The target is a restriction endonuclease type 2-like protein from Rhizobium etli, and the sequence used may cover only one domain. The site is a mostly helical surface with adjoining loops, where charged and hydrophobic side chains lie close together. The binder is a nanobody (VHH). All structures and effects on binding described here are computed and, however reasonable they look, have not been measured.

Target sequence: MPHAPVPPQRRANARRMRKALTEAELKLWNELRAHRLMGLSFRRQMPIAGYIVDFACPSRRLIVEIDGSQHALAPNVPYDPIRTQRLQADGWTVLRFWNDDILRDIDNVCSHIIRIIGKDLP

Starting nanobody: QVQLQESGGGSVQAGGSLRLSCVASGSFSSIMSMDWYRQAPGKQRELVAGITSYGNTAYGDFVKGRFTISRDNAKNTVYLQMDSLKPEDTAVYYCAALVRGRDGKTSDYWGHGTQVTVSS

At the outset, the nanobody's CDR1 and CDR2 loops face target residues including D105, D107, S111 and R115. CDR3 reaches target E31, I114 and the R36–M38 loop, while the framework meets the target's C-terminal end. Each candidate is compared with its parent, the best design so far.

## Candidate 1: S33L

With S33L in CDR1, predicted affinity falls sharply. The parent's serine hydrogen-bonds to target S111, whereas the candidate cannot be placed reliably on the target. Leucine has no hydroxyl to make this bond and may be too bulky so close to the helix.

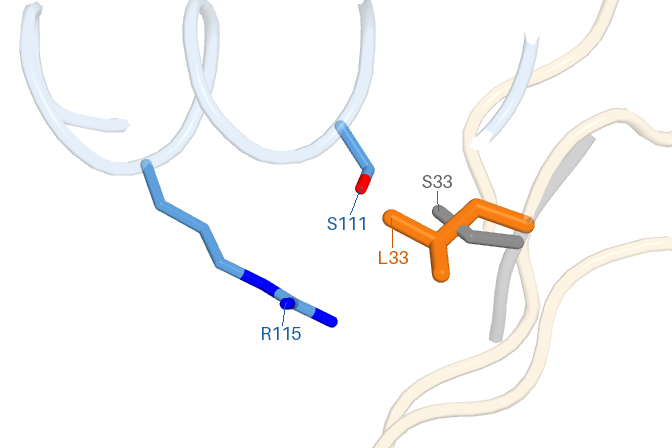
S33L beside target S111 and R115, with the old side chain in gray, the new one in orange and target residues in blue. The close-ups each come from a single predicted structure, whose polar contacts are dashed; only those that persist from model to model count as bonds in the text.

## Candidate 2: T106S/S107E

The CDR3 pair T106S/S107E is predicted to weaken binding greatly. Binder T106 forms backbone-to-backbone hydrogen bonds with target R36 and M38 and rests against L37, while binder S107 only grazes M38. No dependable complex emerges. Glutamate may be poorly suited beside the nonpolar methionine, but this candidate does not separate the two changes.

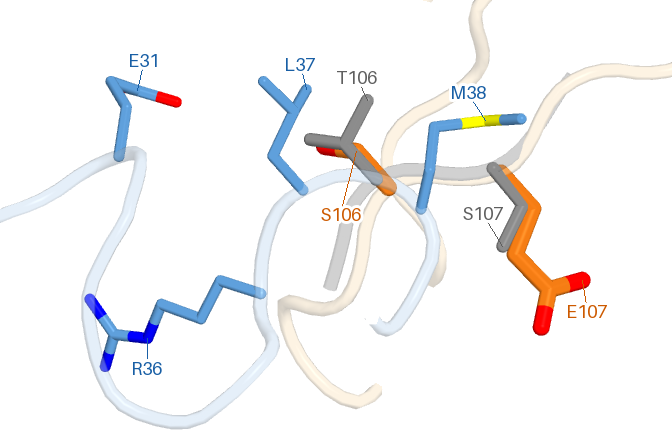
T106S/S107E overlaid on the parent's pose, with target E31, R36, L37 and M38.

## Candidate 3: M32G/T106S

M32G/T106S brings a large fall in predicted affinity. In the parent, CDR1 residue M32 lies against target D107 and C110, and binder T106 holds the R36–M38 loop. The candidate's binding mode is uncertain. Glycine removes the packing side chain and may loosen CDR1, although the serine could also contribute.

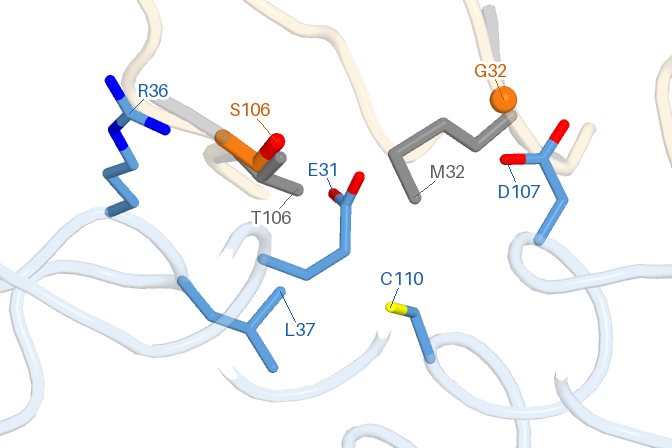
M32G/T106S with target E31, R36, L37, D107 and C110.

## Candidate 4: L98Y

Predicted affinity falls steeply with L98Y in CDR3. The leucine sits against target C110, S111 and I114, a largely nonpolar helical patch suited to an aliphatic side chain. The tyrosine variant has no trustworthy placement, perhaps because its larger ring and polar tip do not fit there.

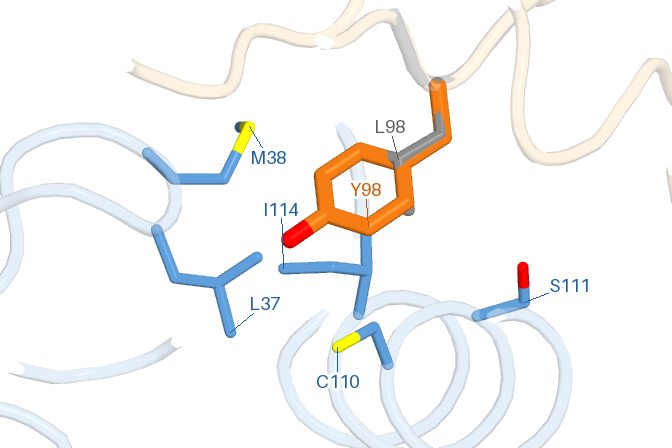
L98Y superimposed on the parent's pose, among target L37, M38, C110, S111 and I114.

## Candidate 5: T106D

T106D is predicted to weaken binding severely. The parent's threonine pairs its backbone with target R36 and M38, but the candidate's contacts cannot be assigned. Aspartate could in principle make the same backbone bonds, so a likelier difficulty is its charge, placed beside the target's hydrophobic L37 and near acidic E31.

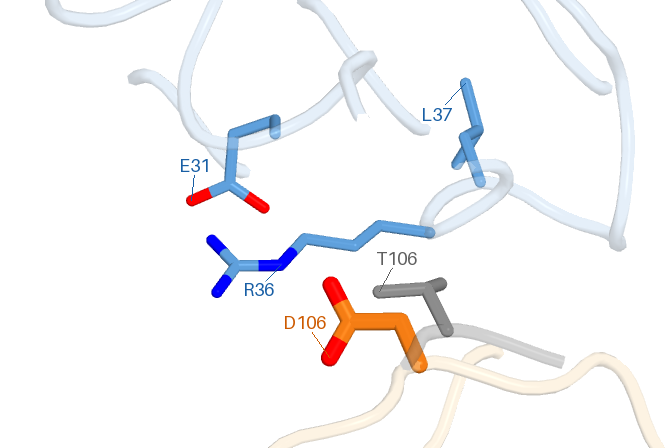
T106D laid onto the parent's pose, near target E31, R36 and L37.

## Candidate 6: M32Y

After M32Y, predicted affinity falls far below the parent's. Methionine fits against target D107 and C110, whereas tyrosine yields no convincing arrangement of the two proteins. A rigid ring may be unable to follow a surface to which the flexible methionine adapts.

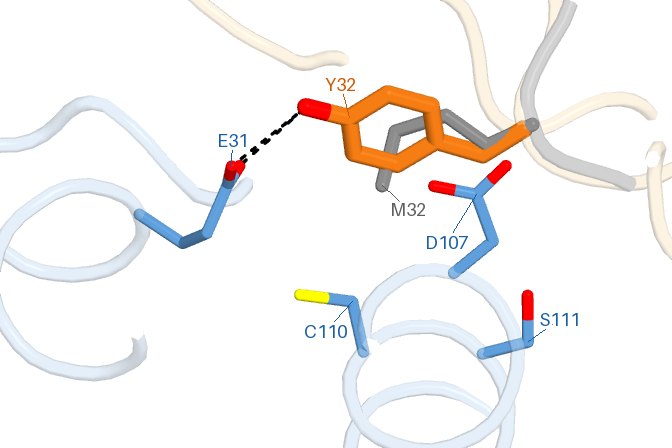
M32Y with target E31, D107, C110 and S111.

## Candidate 7: Y54L

Y54L in CDR2 is predicted to strengthen binding, and this candidate becomes the parent. Tyrosine touches target D105 and D107, while leucine keeps only the D105 contact, so these contacts alone do not explain the gain. The smaller side chain may let CDR2 settle differently: in the new parent, binder T52 replaces binder N56 as the hydrogen-bond partner of target D105.

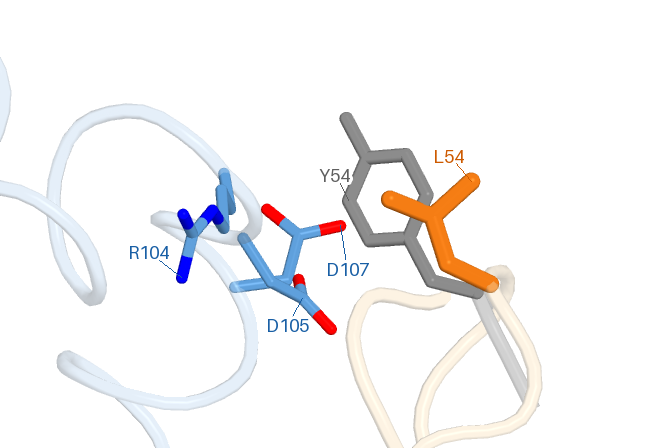
Y54L beside target R104, D105 and D107.

## Candidate 8: N56V/G104D

Combining N56V/G104D makes predicted affinity fall markedly. In the parent, N56 of CDR2 leans on target N108, and G104 of CDR3 brushes target R36. The candidate's position on the target is unresolved. Loss of an amide at a polar patch or of glycine's backbone freedom could each be responsible.

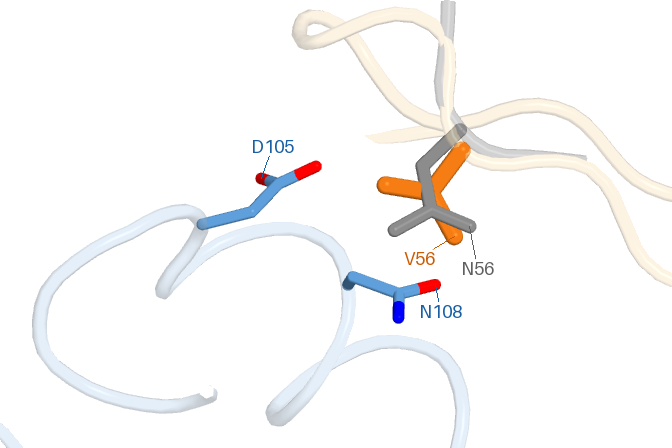
N56V overlaid on the parent's pose, with target D105 and N108.

## Candidate 9: M32R/S33H

M32R/S33H is predicted to weaken binding by a wide margin. Arginine forms salt bridges with target E31 and D107 but gives up methionine's contact with C110. Histidine touches target S111 without the serine's hydrogen bond. In CDR2, T52 loses its hydrogen bond to target D105, L54 leaves that same residue, and N56 separates from target N108. The larger CDR1 side chains may lever CDR2 away, costing more than the salt bridges return.

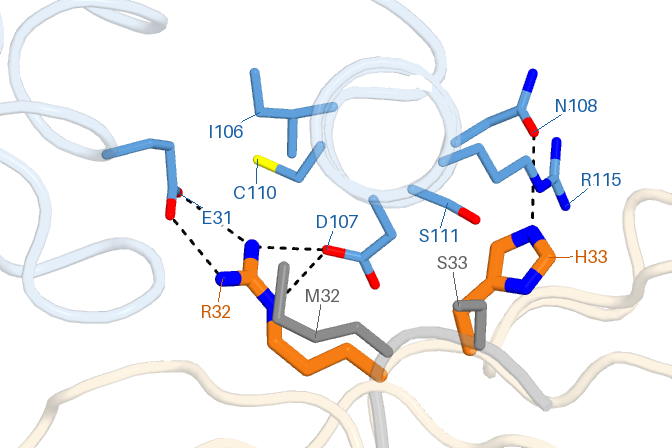
M32R/S33H among target residues including E31, D107, N108, C110 and S111.

## Candidate 10: K105E/T106M

Predicted affinity is essentially unchanged by K105E/T106M, so the parent is retained. Binder position 105 only skims target R36 as either lysine or glutamate. Methionine preserves the backbone bonds to target R36 and M38 and the contact with L37, and adds packing against E31, R36 and C110. The extra contact brings no evident net benefit, though the two changes could offset each other.

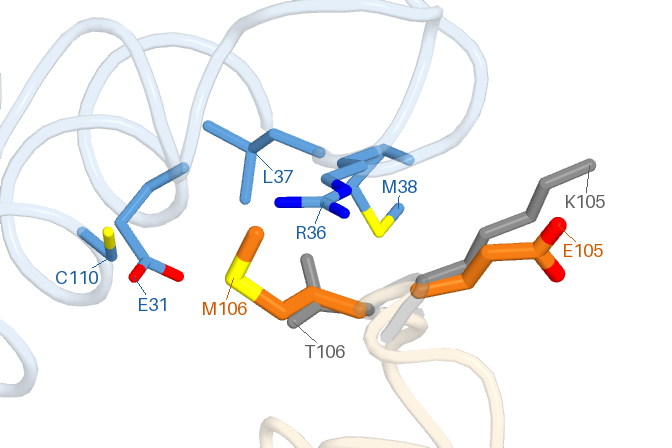
K105E/T106M with target E31, R36, L37, M38 and C110.

## Candidate 11: T52A/T106S

With T52A/T106S, predicted affinity rises, and both changes join Y54L in the new parent. Alanine stays against target N108 but loses threonine's hydrogen bond to target D105, which binder N56 takes up again. Serine keeps the backbone bonds to target R36 and M38 while releasing L37. Elsewhere, binder S53 gains packing against target D107, and binder S33 loses its bond to target S111.

Smaller side chains may allow the loops to seat better, but neither change can be credited alone. The presence of T106S here suggests that its partner changes drove the losses in candidates 2 and 3, although their parent was different.

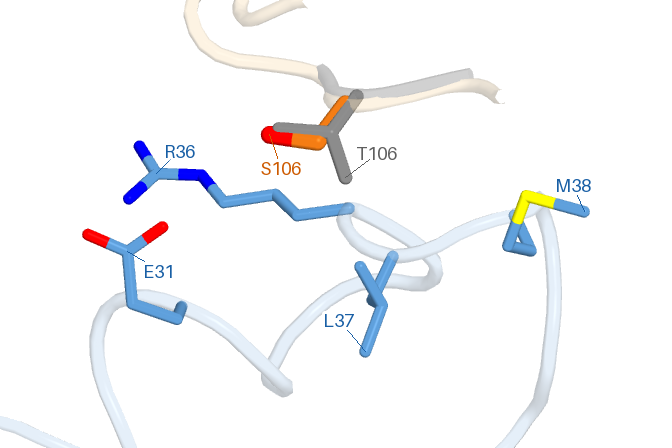
T106S beside target E31, R36, L37 and M38.

## Candidate 12: G50F

G50F in CDR2 is predicted to weaken binding. Glycine scarcely reaches target R115, whereas phenylalanine presses against S111, H112 and R115, and binder S33 regains its hydrogen bond to target S111. These added contacts do not account for the loss. Possibly the ring crowds target R115, the salt-bridge partner of binder D35.

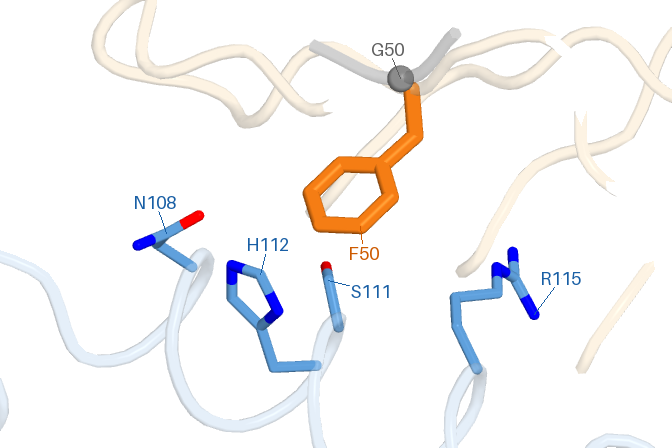
G50F with target N108, S111, H112 and R115.

## Candidate 13: D35R/G104F

A steep fall in predicted affinity follows D35R/G104F. The parent's D35 forms a salt bridge with target R115, and its G104 lightly touches target R36. No reliable complex is obtained. Arginine would turn an attractive charge pair into a repulsive one, a plausible cause, but phenylalanine may also distort CDR3.

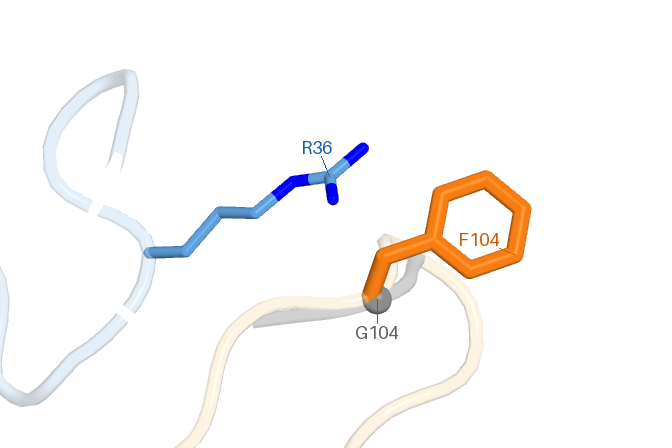
G104F superimposed on the parent's pose, beside target R36.

## Candidate 14: N56S

N56S is predicted to weaken binding greatly. The asparagine hydrogen-bonds to target D105 and rests on N108, while the serine variant finds no well-defined position on the target. Serine is also polar but may be too short to serve both partners. Together with candidate 8, this suggests that both the reach and the polarity of the amide matter.

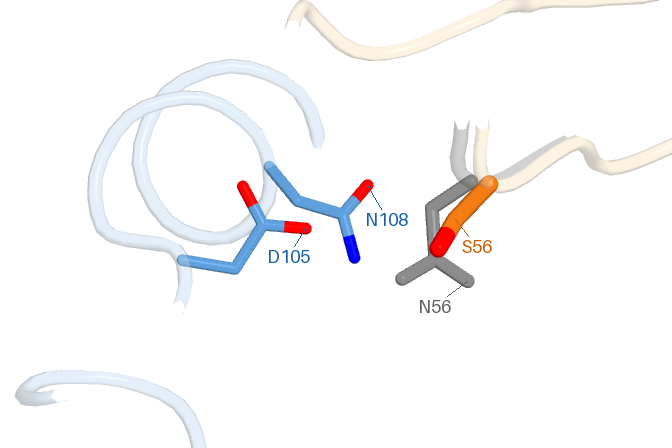
N56S laid onto the parent's pose, with target D105 and N108.

## Candidate 15: M32N

Predicted affinity falls with M32N, and the parent stands. Asparagine retains methionine's contact with target D107 but no longer reaches C110. In keeping with the glycine, tyrosine and arginine candidates, this position appears to prefer a flexible, nonpolar side chain of methionine's length.

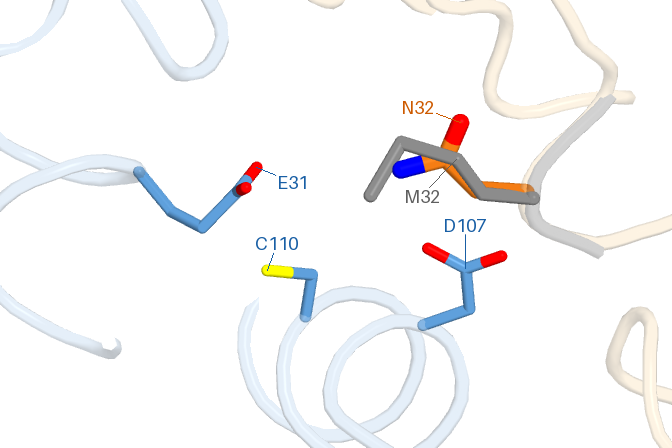
M32N near target E31, D107 and C110.

## Resulting design and site preferences

The best design overall is candidate 11, which carries T52A/Y54L/T106S and has far higher predicted affinity than the starting nanobody. Its interface is modelled with confidence.

Final nanobody: QVQLQESGGGSVQAGGSLRLSCVASGSFSSIMSMDWYRQAPGKQRELVAGIASLGNTAYGDFVKGRFTISRDNAKNTVYLQMDSLKPEDTAVYYCAALVRGRDGKSSDYWGHGTQVTVSS

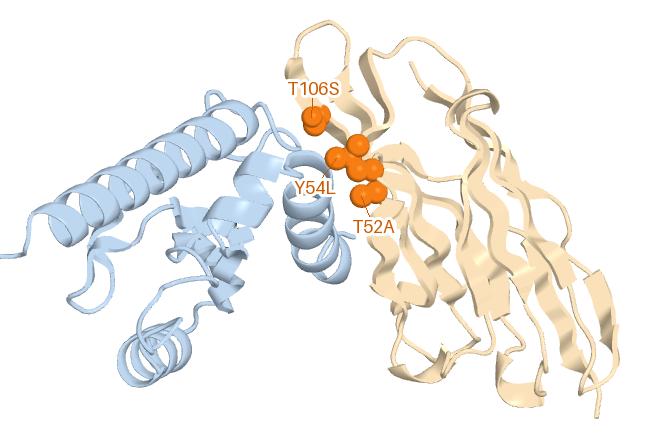
The whole final complex, with the target in pale blue, the binder in pale orange and the T52A/Y54L/T106S side chains as orange spheres.

The predictions favor a hydrophobic center flanked by complementary charges. Binder M32 and L98 together cover target L37, C110 and I114, and both positions appear to need nonpolar, nonaromatic side chains. Acidic D35 on the binder pairs with target R115, while basic R100 pairs with target E31 and D107, although R100 itself is never varied.

In CDR2, the favored arrangement has S53 hydrogen-bonding to target D107 and N56 to target D105, with leucine rather than tyrosine at position 54. In CDR3, position 106 holds target R36 and M38 through its backbone, a pairing that persists with uncharged threonine, methionine or serine. Serine there, combined with alanine at binder position 52, fares best.

The predictions disfavor added bulk at binder positions 33, 50 and 98, aspartate at 106, replacement of M32 or N56, and probably charge reversal at 35. On this surface, they favor modest trimming that preserves the main interactions over larger side chains that add contacts.